Interviewer: A histidine on a loop of the target, an acyltransferase from a Lentisphaerota bacterium, meets both helices of the starting minibinder. Here are the sequences.

Target: MKLYPALFKSCGRKVVFGKNITIRHPHKIVLGDGVVLDDGCMVDAKGTSNAGIVLGERVYVGRNTLIYCKNGDIEIGDNVSISANCILFSSNRLTMKPNSVVASFVYVLSGGEYDLEDATPLAFQAGTCTQGPLEIGEDCWLGAGVKVLDGGTIGERSVIGAGAVVNRPVPANSIAVGVPARVVKTRKPAE

Starting binder: DDDFIEVNMDFFDEDLDEEEKEFEEYIVVLLEEVKKIEDSELLSILFRLVIRLYKAFKEYKKKR

Structure prediction before any mutation:
Amino acid sequence: MKLYPALFKSCGRKVVFGKNITIRHPHKIVLGDGVVLDDGCMVDAKGTSNAGIVLGERVYVGRNTLIYCKNGDIEIGDNVSISANCILFSSNRLTMKPNSVVASFVYVLSGGEYDLEDATPLAFQAGTCTQGPLEIGEDCWLGAGVKVLDGGTIGERSVIGAGAVVNRPVPANSIAVGVPARVVKTRKPAE
Amino acid sequence: DDDFIEVNMDFFDEDLDEEEKEFEEYIVVLLEEVKKIEDSELLSILFRLVIRLYKAFKEYKKKR
Repeated sequence: MKLYPALFKSCGRKVVFGKNITIRHPHKIVLGDGVVLDDGCMVDAKGTSNAGIVLGERVYVGRNTLIYCKNGDIEIGDNVSISANCILFSSNRLTMKPNSVVASFVYVLSGGEYDLEDATPLAFQAGTCTQGPLEIGEDCWLGAGVKVLDGGTIGERSVIGAGAVVNRPVPANSIAVGVPARVVKTRKPAE
Repeated sequence: DDDFIEVNMDFFDEDLDEEEKEFEEYIVVLLEEVKKIEDSELLSILFRLVIRLYKAFKEYKKKR
């Protein structure tokens, strides 16, 4: 019986770890069958009351990508591919549904806001305010350098052009580009 | 805060001699028991101690 599966809340079969993988709070991390963590990744399920991080079956996490929370939860659905140098953060709830593809240098931020109505200096605030759960739907394509900010939920089958900043909900079956992202085309619904 | 449970996966070598395999079995049992602890602070403390014990053993084996 190998030791490393016992570190995790649950660890599937055929999980592959590249070099220099750092795991924090592994007892709050679920790894599905066939998960690949490529070189230099960090997965950190930090928190006292959160459930932590779930990576579904066949999730690929690219080189140097960080997936971490601060009393939040992250759930990555089956067959999601996350490329190199991404950051996925949650201080609330981040869900990425199955089959989505995330290009390199993508930043997804669920929560992590400061309260601007509070006179307390920002450095003394926890930085965990949120507009609620952030969901990226099934079969989405996030282009290189995309930033998905708190509140930027993305509906299924949508495409976010490279470098775009999503600061408001993007409907399903949409192609959105720019800073801030705006829908420029609609895709034909799958069903 | 310095109370992280942190591991680097490189440390969990797949090529083990018989002594290492036997020791890992003990570590697995300890980790499974620690994960049942309801008090998150105590769990964190004990989890880190088990990891430190395993690291100390592996370092001892390398000196050979």

Designer: That is target His27. Nearby, a short binder strand pairs with the target's strand at Ile23, and the binder's first helix lies against target Leu3 and Ala6. All structures and outcomes here are computed, with each substitution's effect inferred from predictions rather than measured. Every candidate is compared with the parent, the best design so far.

Interviewer: Does changing binder Asp10 to Leu enhance predicted affinity?

Designer: No, it diminishes it. Asp10 hydrogen-bonds to the backbone of target Asn20 and rests against target Lys19. Leucine's side chain cannot make that bond and finds no lasting contact, so this loop position seems to suit a polar group.

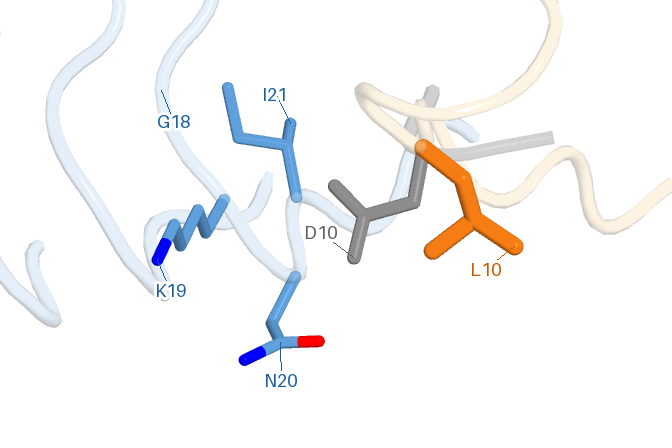
Asp10 to Leu near target Lys19 and Asn20, with the old side chain gray, the new one orange and target residues blue. Throughout, dashed lines are the polar contacts of just the one model drawn; the text follows the consensus of the predictions, so the two can differ.

Interviewer: Is the predicted effect of Leu31 to Pro positive, negative or null?

Designer: Strongly negative. Leu31 sits in the binder's first helix, against target Ala6. Proline lacks the backbone hydrogen a helix needs and probably distorts it. The variant has no reliable placement, so its contacts cannot be read.

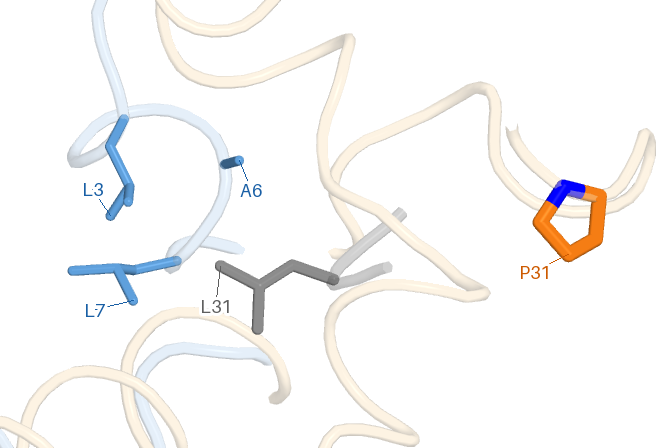
Leu31 to Pro, laid onto the parent's pose, near target Leu3, Ala6 and Leu7.

Interviewer: How would Asp15 to Pro, Ser40 to Glu and Leu43 to Arg change engagement with the target?

Designer: They weaken it in the prediction. In the binder's second helix, Glu40 gains a salt bridge to target Lys28, but Arg43 only grazes target His27, where leucine sat snugly. Loop position 15 has no stable contact either way. Lost packing may outweigh the bridge, though the substitutions are not separated.

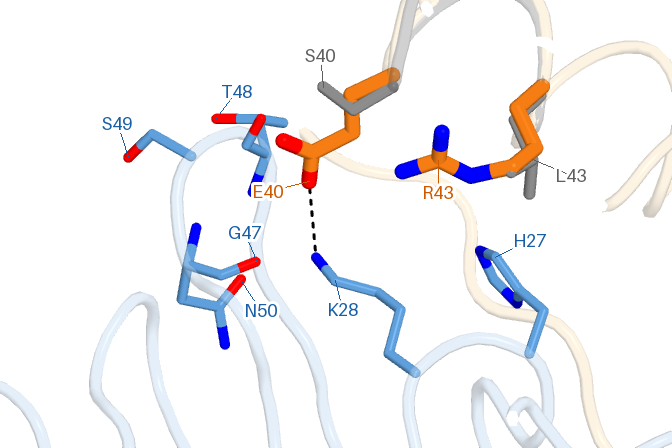
Ser40 to Glu and Leu43 to Arg near target His27 and Lys28, with the old binder laid onto the new pose.

Interviewer: Do Phe4 to Asp and Ile5 to Val enhance predicted affinity?

Designer: No, it is comparable, and the parent stays. Position 4, in the binder's opening loop, trades contact with target Arg24 for target His25. Val5 keeps isoleucine's backbone bond to His25 and its contacts from there to target His27, which may explain the similar result.

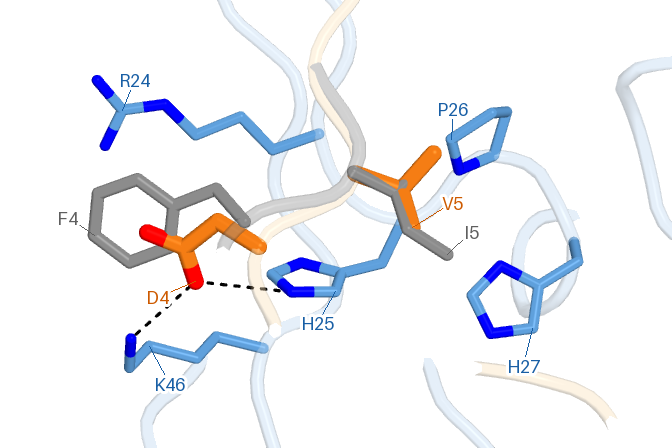
Phe4 to Asp and Ile5 to Val beside target Arg24 through His27.

Interviewer: What is the expected effect of Glu25 to Lys with Val28 to Ile?

Designer: Positive, so this candidate becomes the parent. Both lie in the binder's first helix. Ile28 keeps valine's contacts with target Leu3 and Ala6 and also reaches target Met1, while position 25 holds no contact before or after. Fuller hydrophobic packing is plausible, but Lys25 may contribute too.

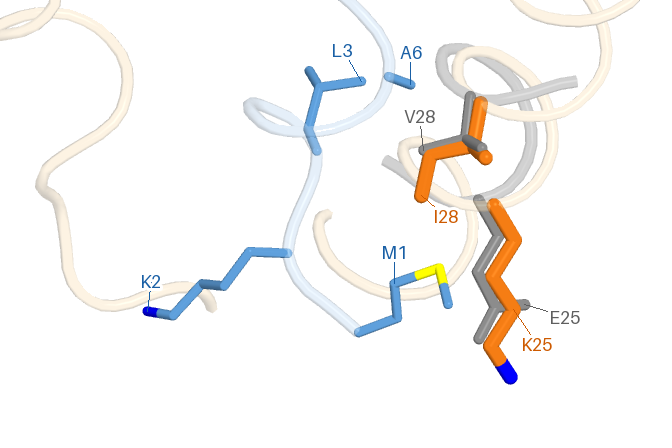
Val28 to Ile and Glu25 to Lys near target Met1, Leu3 and Ala6.

Interviewer: How would Phe4 to Asp, Lys21 to Glu and Ser40 to Glu change engagement?

Designer: They are predicted to strengthen it, and all carry forward. Where phenylalanine leaned on target Arg24 and His25, Asp4 forms salt bridges with target Arg24 and Lys46 and hydrogen-bonds to His25. Ser40 only brushed target Thr48, whereas Glu40 hydrogen-bonds to target His27 and meets target Lys28. Position 21 makes no steady contact. Acids suit this basic surface, but Asp4 and Glu40 each appeared earlier without a gain, so no single substitution earns the credit.

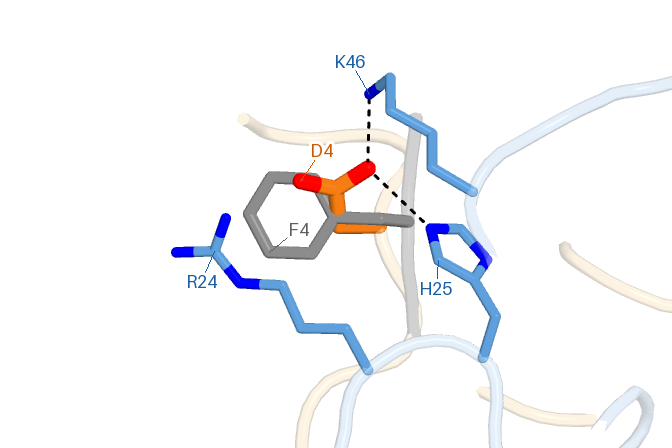
Phe4 to Asp beside target Arg24, His25 and Lys46.

Interviewer: Is predicted affinity enhanced by Glu32 to Asp with Phe47 to Val?

Designer: No, diminished. From the binder's second helix, Phe47 spans target Leu7, Pro26 and His27, and valine reaches only His27. Position 32 skims target Ala6 either way, so the missing ring is the likelier cause.

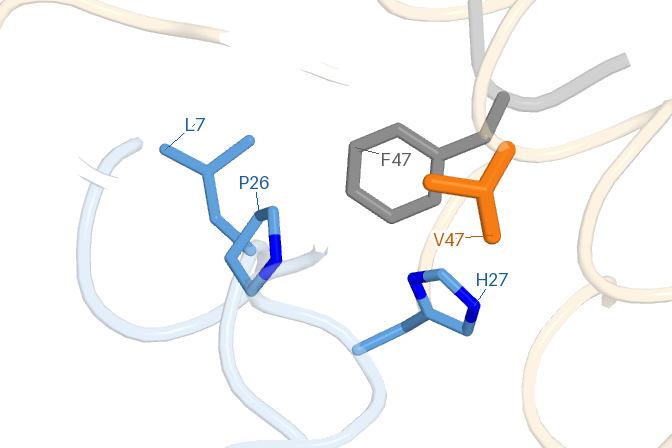
Phe47 to Val near target Leu7, Pro26 and His27.

Interviewer: Are Glu6 to Asp and Ile28 to Leu positive, negative or null?

Designer: Strongly negative in the prediction. On the binder's strand, Asp6 keeps the salt bridge to target Arg24 but no longer lies along that side chain. Leu28 keeps target Leu3 and loses target Met1 and Ala6. Binder Ile5 also loses its backbone bond to target His25. Length and branching seem to matter even when the chemistry is preserved.

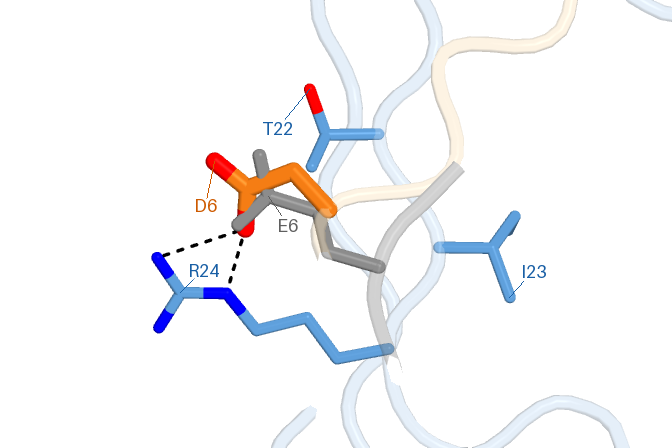
Glu6 to Asp beside target Thr22, Ile23 and Arg24.

Interviewer: How would Glu6 to Thr with Ile28 to Met change engagement?

Designer: Modelled engagement weakens. Thr6 hydrogen-bonds to target Arg24, but the salt bridge and the contact with target Thr22 disappear. Met28 reaches target Met1 and Leu3 but, like leucine, misses target Ala6. Either loss could be responsible.

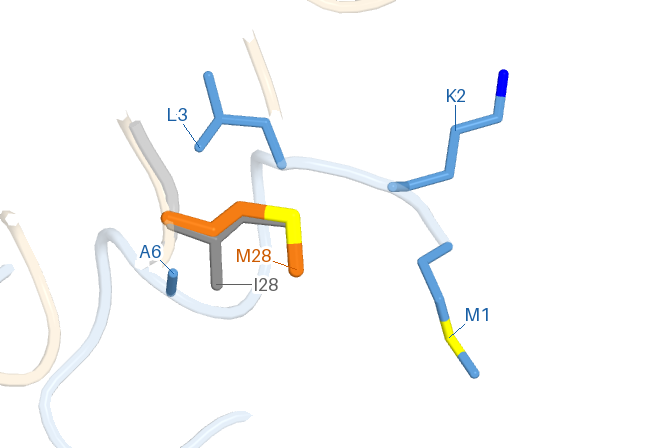
Ile28 to Met near target Met1, Leu3 and Ala6.

Interviewer: Does Leu43 to Arg alone enhance predicted affinity?

Designer: No, it diminishes it. Close packing against target His27 again fades to a glancing touch, and binder Asp4 loses its hold on target His25. A positive charge probably fits this basic region poorly, and it may have hurt the earlier combination too.

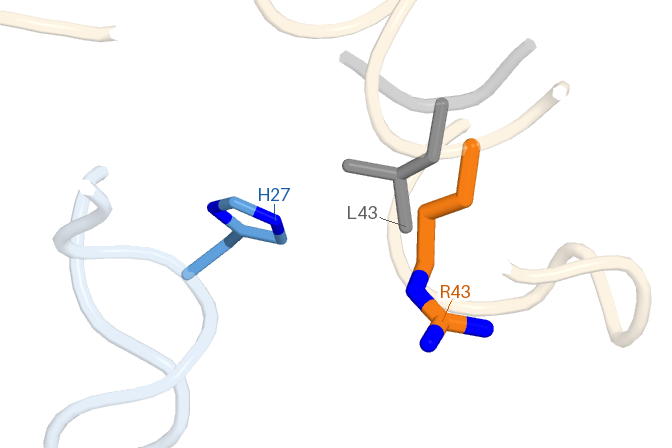
Leu43 to Arg beside target His27.

Interviewer: What is the predicted effect of Asp10 to Asn, Glu32 to Asp and Glu40 to Gln?

Designer: Negative. Asn10 loses the bond to the backbone of target Asn20. Gln40 gives up target His27 and Lys28 and just brushes target Thr48, while position 32 stays marginal. Amides resemble the acids in shape, which suggests that charge matters at position 10, position 40 or both.

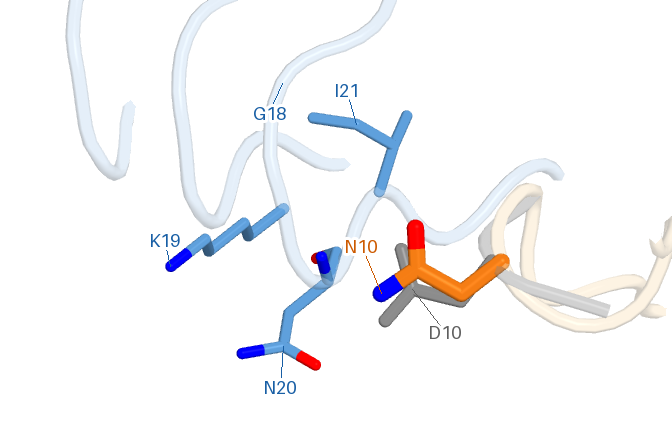
Asp10 to Asn near target Gly18, Lys19 and Asn20.

Interviewer: How would Met9 to Pro, Glu24 to Leu and Glu32 to Asp change engagement?

Designer: They are expected to weaken it greatly. Just past the binder's strand, Met9 nestles among target Tyr4, Leu7, Phe8, Phe17, Ile21 and Ile23, and its backbone bonds to Ile21. Proline only touches Ile21, and that bond is gone. Leu24 adds target Met1 to its contact with target Leu3, and Asp32 slips away from target Ala6. The emptied pocket is the most plausible cause.

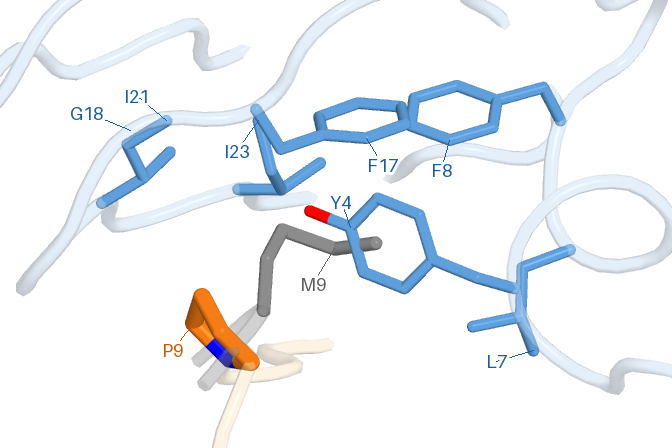
Met9 to Pro among target Tyr4, Leu7, Phe8, Phe17, Ile21 and Ile23.

Interviewer: Does Glu24 to Ala enhance predicted affinity?

Designer: Yes, and this becomes the parent. Glutamate in the binder's first helix pressed against target Leu3, which alanine hardly reaches. Yet binder Asp13 now forms a salt bridge with target Lys2 and meets target Tyr4, and binder Glu21 bonds to the backbone of target Met1. Removing a long, charged side chain beside a hydrophobic residue may let its neighbors settle closer.

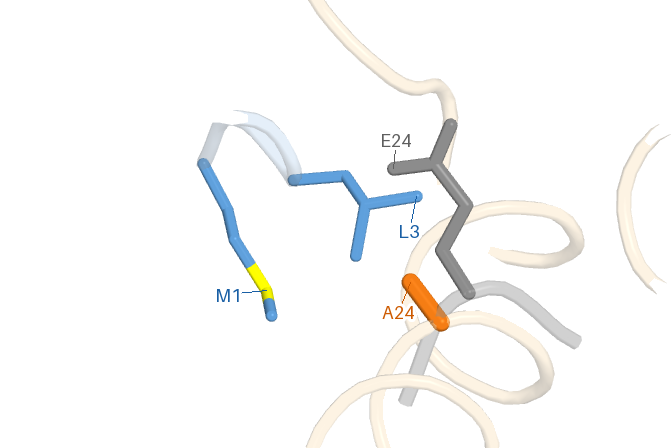
Glu24 to Ala near target Met1 and Leu3.

Interviewer: Are Asp13 to His, Leu16 to Lys and Tyr54 to Phe positive, negative or null?

Designer: Negative, as modelled. In the binder's loop, His13 loses target Lys2 and Tyr4 and only skims target Phe17, while Lys16 abandons leucine's contact with target Met1. Phe54 still meets target Leu3, so the loop substitutions look more responsible.

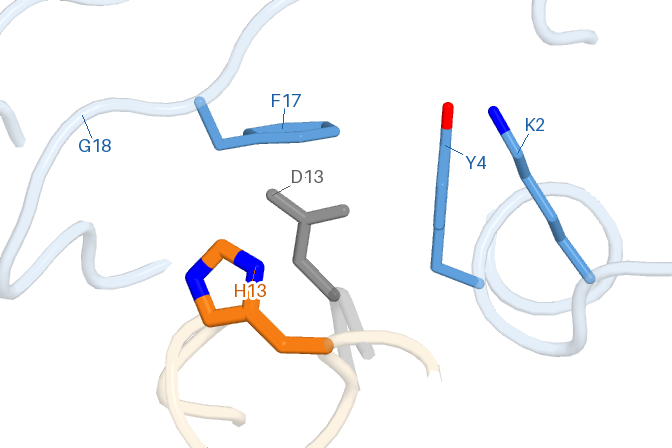
Asp13 to His near target Lys2, Tyr4 and Phe17.

Interviewer: How would Ile5 to Val, Asp15 to Pro and Leu16 to Lys change engagement?

Designer: Predicted engagement weakens sharply. Val5 keeps its backbone bond to target His25 but loses target His27. Position 15 remains marginal, Lys16 again leaves target Met1, and binder Asp13 and Glu21 lose their polar links. Since Val5 appeared in a neutral candidate, I suspect the loop around positions 15 and 16, though nothing isolates it.

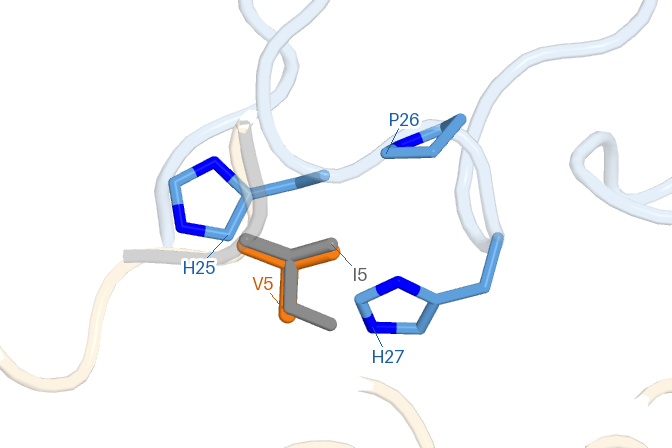
Ile5 to Val beside target His25, Pro26 and His27.

Interviewer: Which design is best overall?

Designer: The one carrying Phe4 to Asp, Lys21 to Glu, Glu24 to Ala, Glu25 to Lys, Val28 to Ile and Ser40 to Glu. It is predicted to bind far better than the start, with a confidently modelled interface.

Final binder: DDDDIEVNMDFFDEDLDEEEEEFAKYIIVLLEEVKKIEDEELLSILFRLVIRLYKAFKEYKKKR

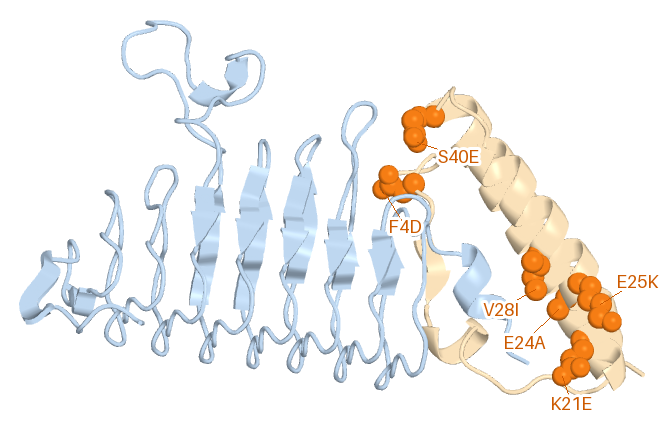
The final complex, with the target pale blue, the binder pale orange and side chains that differ from the start as orange spheres.

Interviewer: What does this target want from a binder?

Designer: The predictions favor backbone pairing through binder positions 5, 7 and 9, with Met9 filling the hydrophobic pocket. They favor nonpolar packing from binder Leu16, Ile28 and Leu31 on the target's first residues and helix, and from binder Leu43 and Phe47 at target His27. Acids at binder positions 4, 6, 10, 13 and 40 suit the basic and polar rim, and a small alanine suits position 24. They disfavor proline at 31 and arginine at 43. Less certainly, because the substitutions came in groups, they disfavor proline at 9, lysine at 16, a smaller residue at 47, and shortening or neutralizing the contacting acids.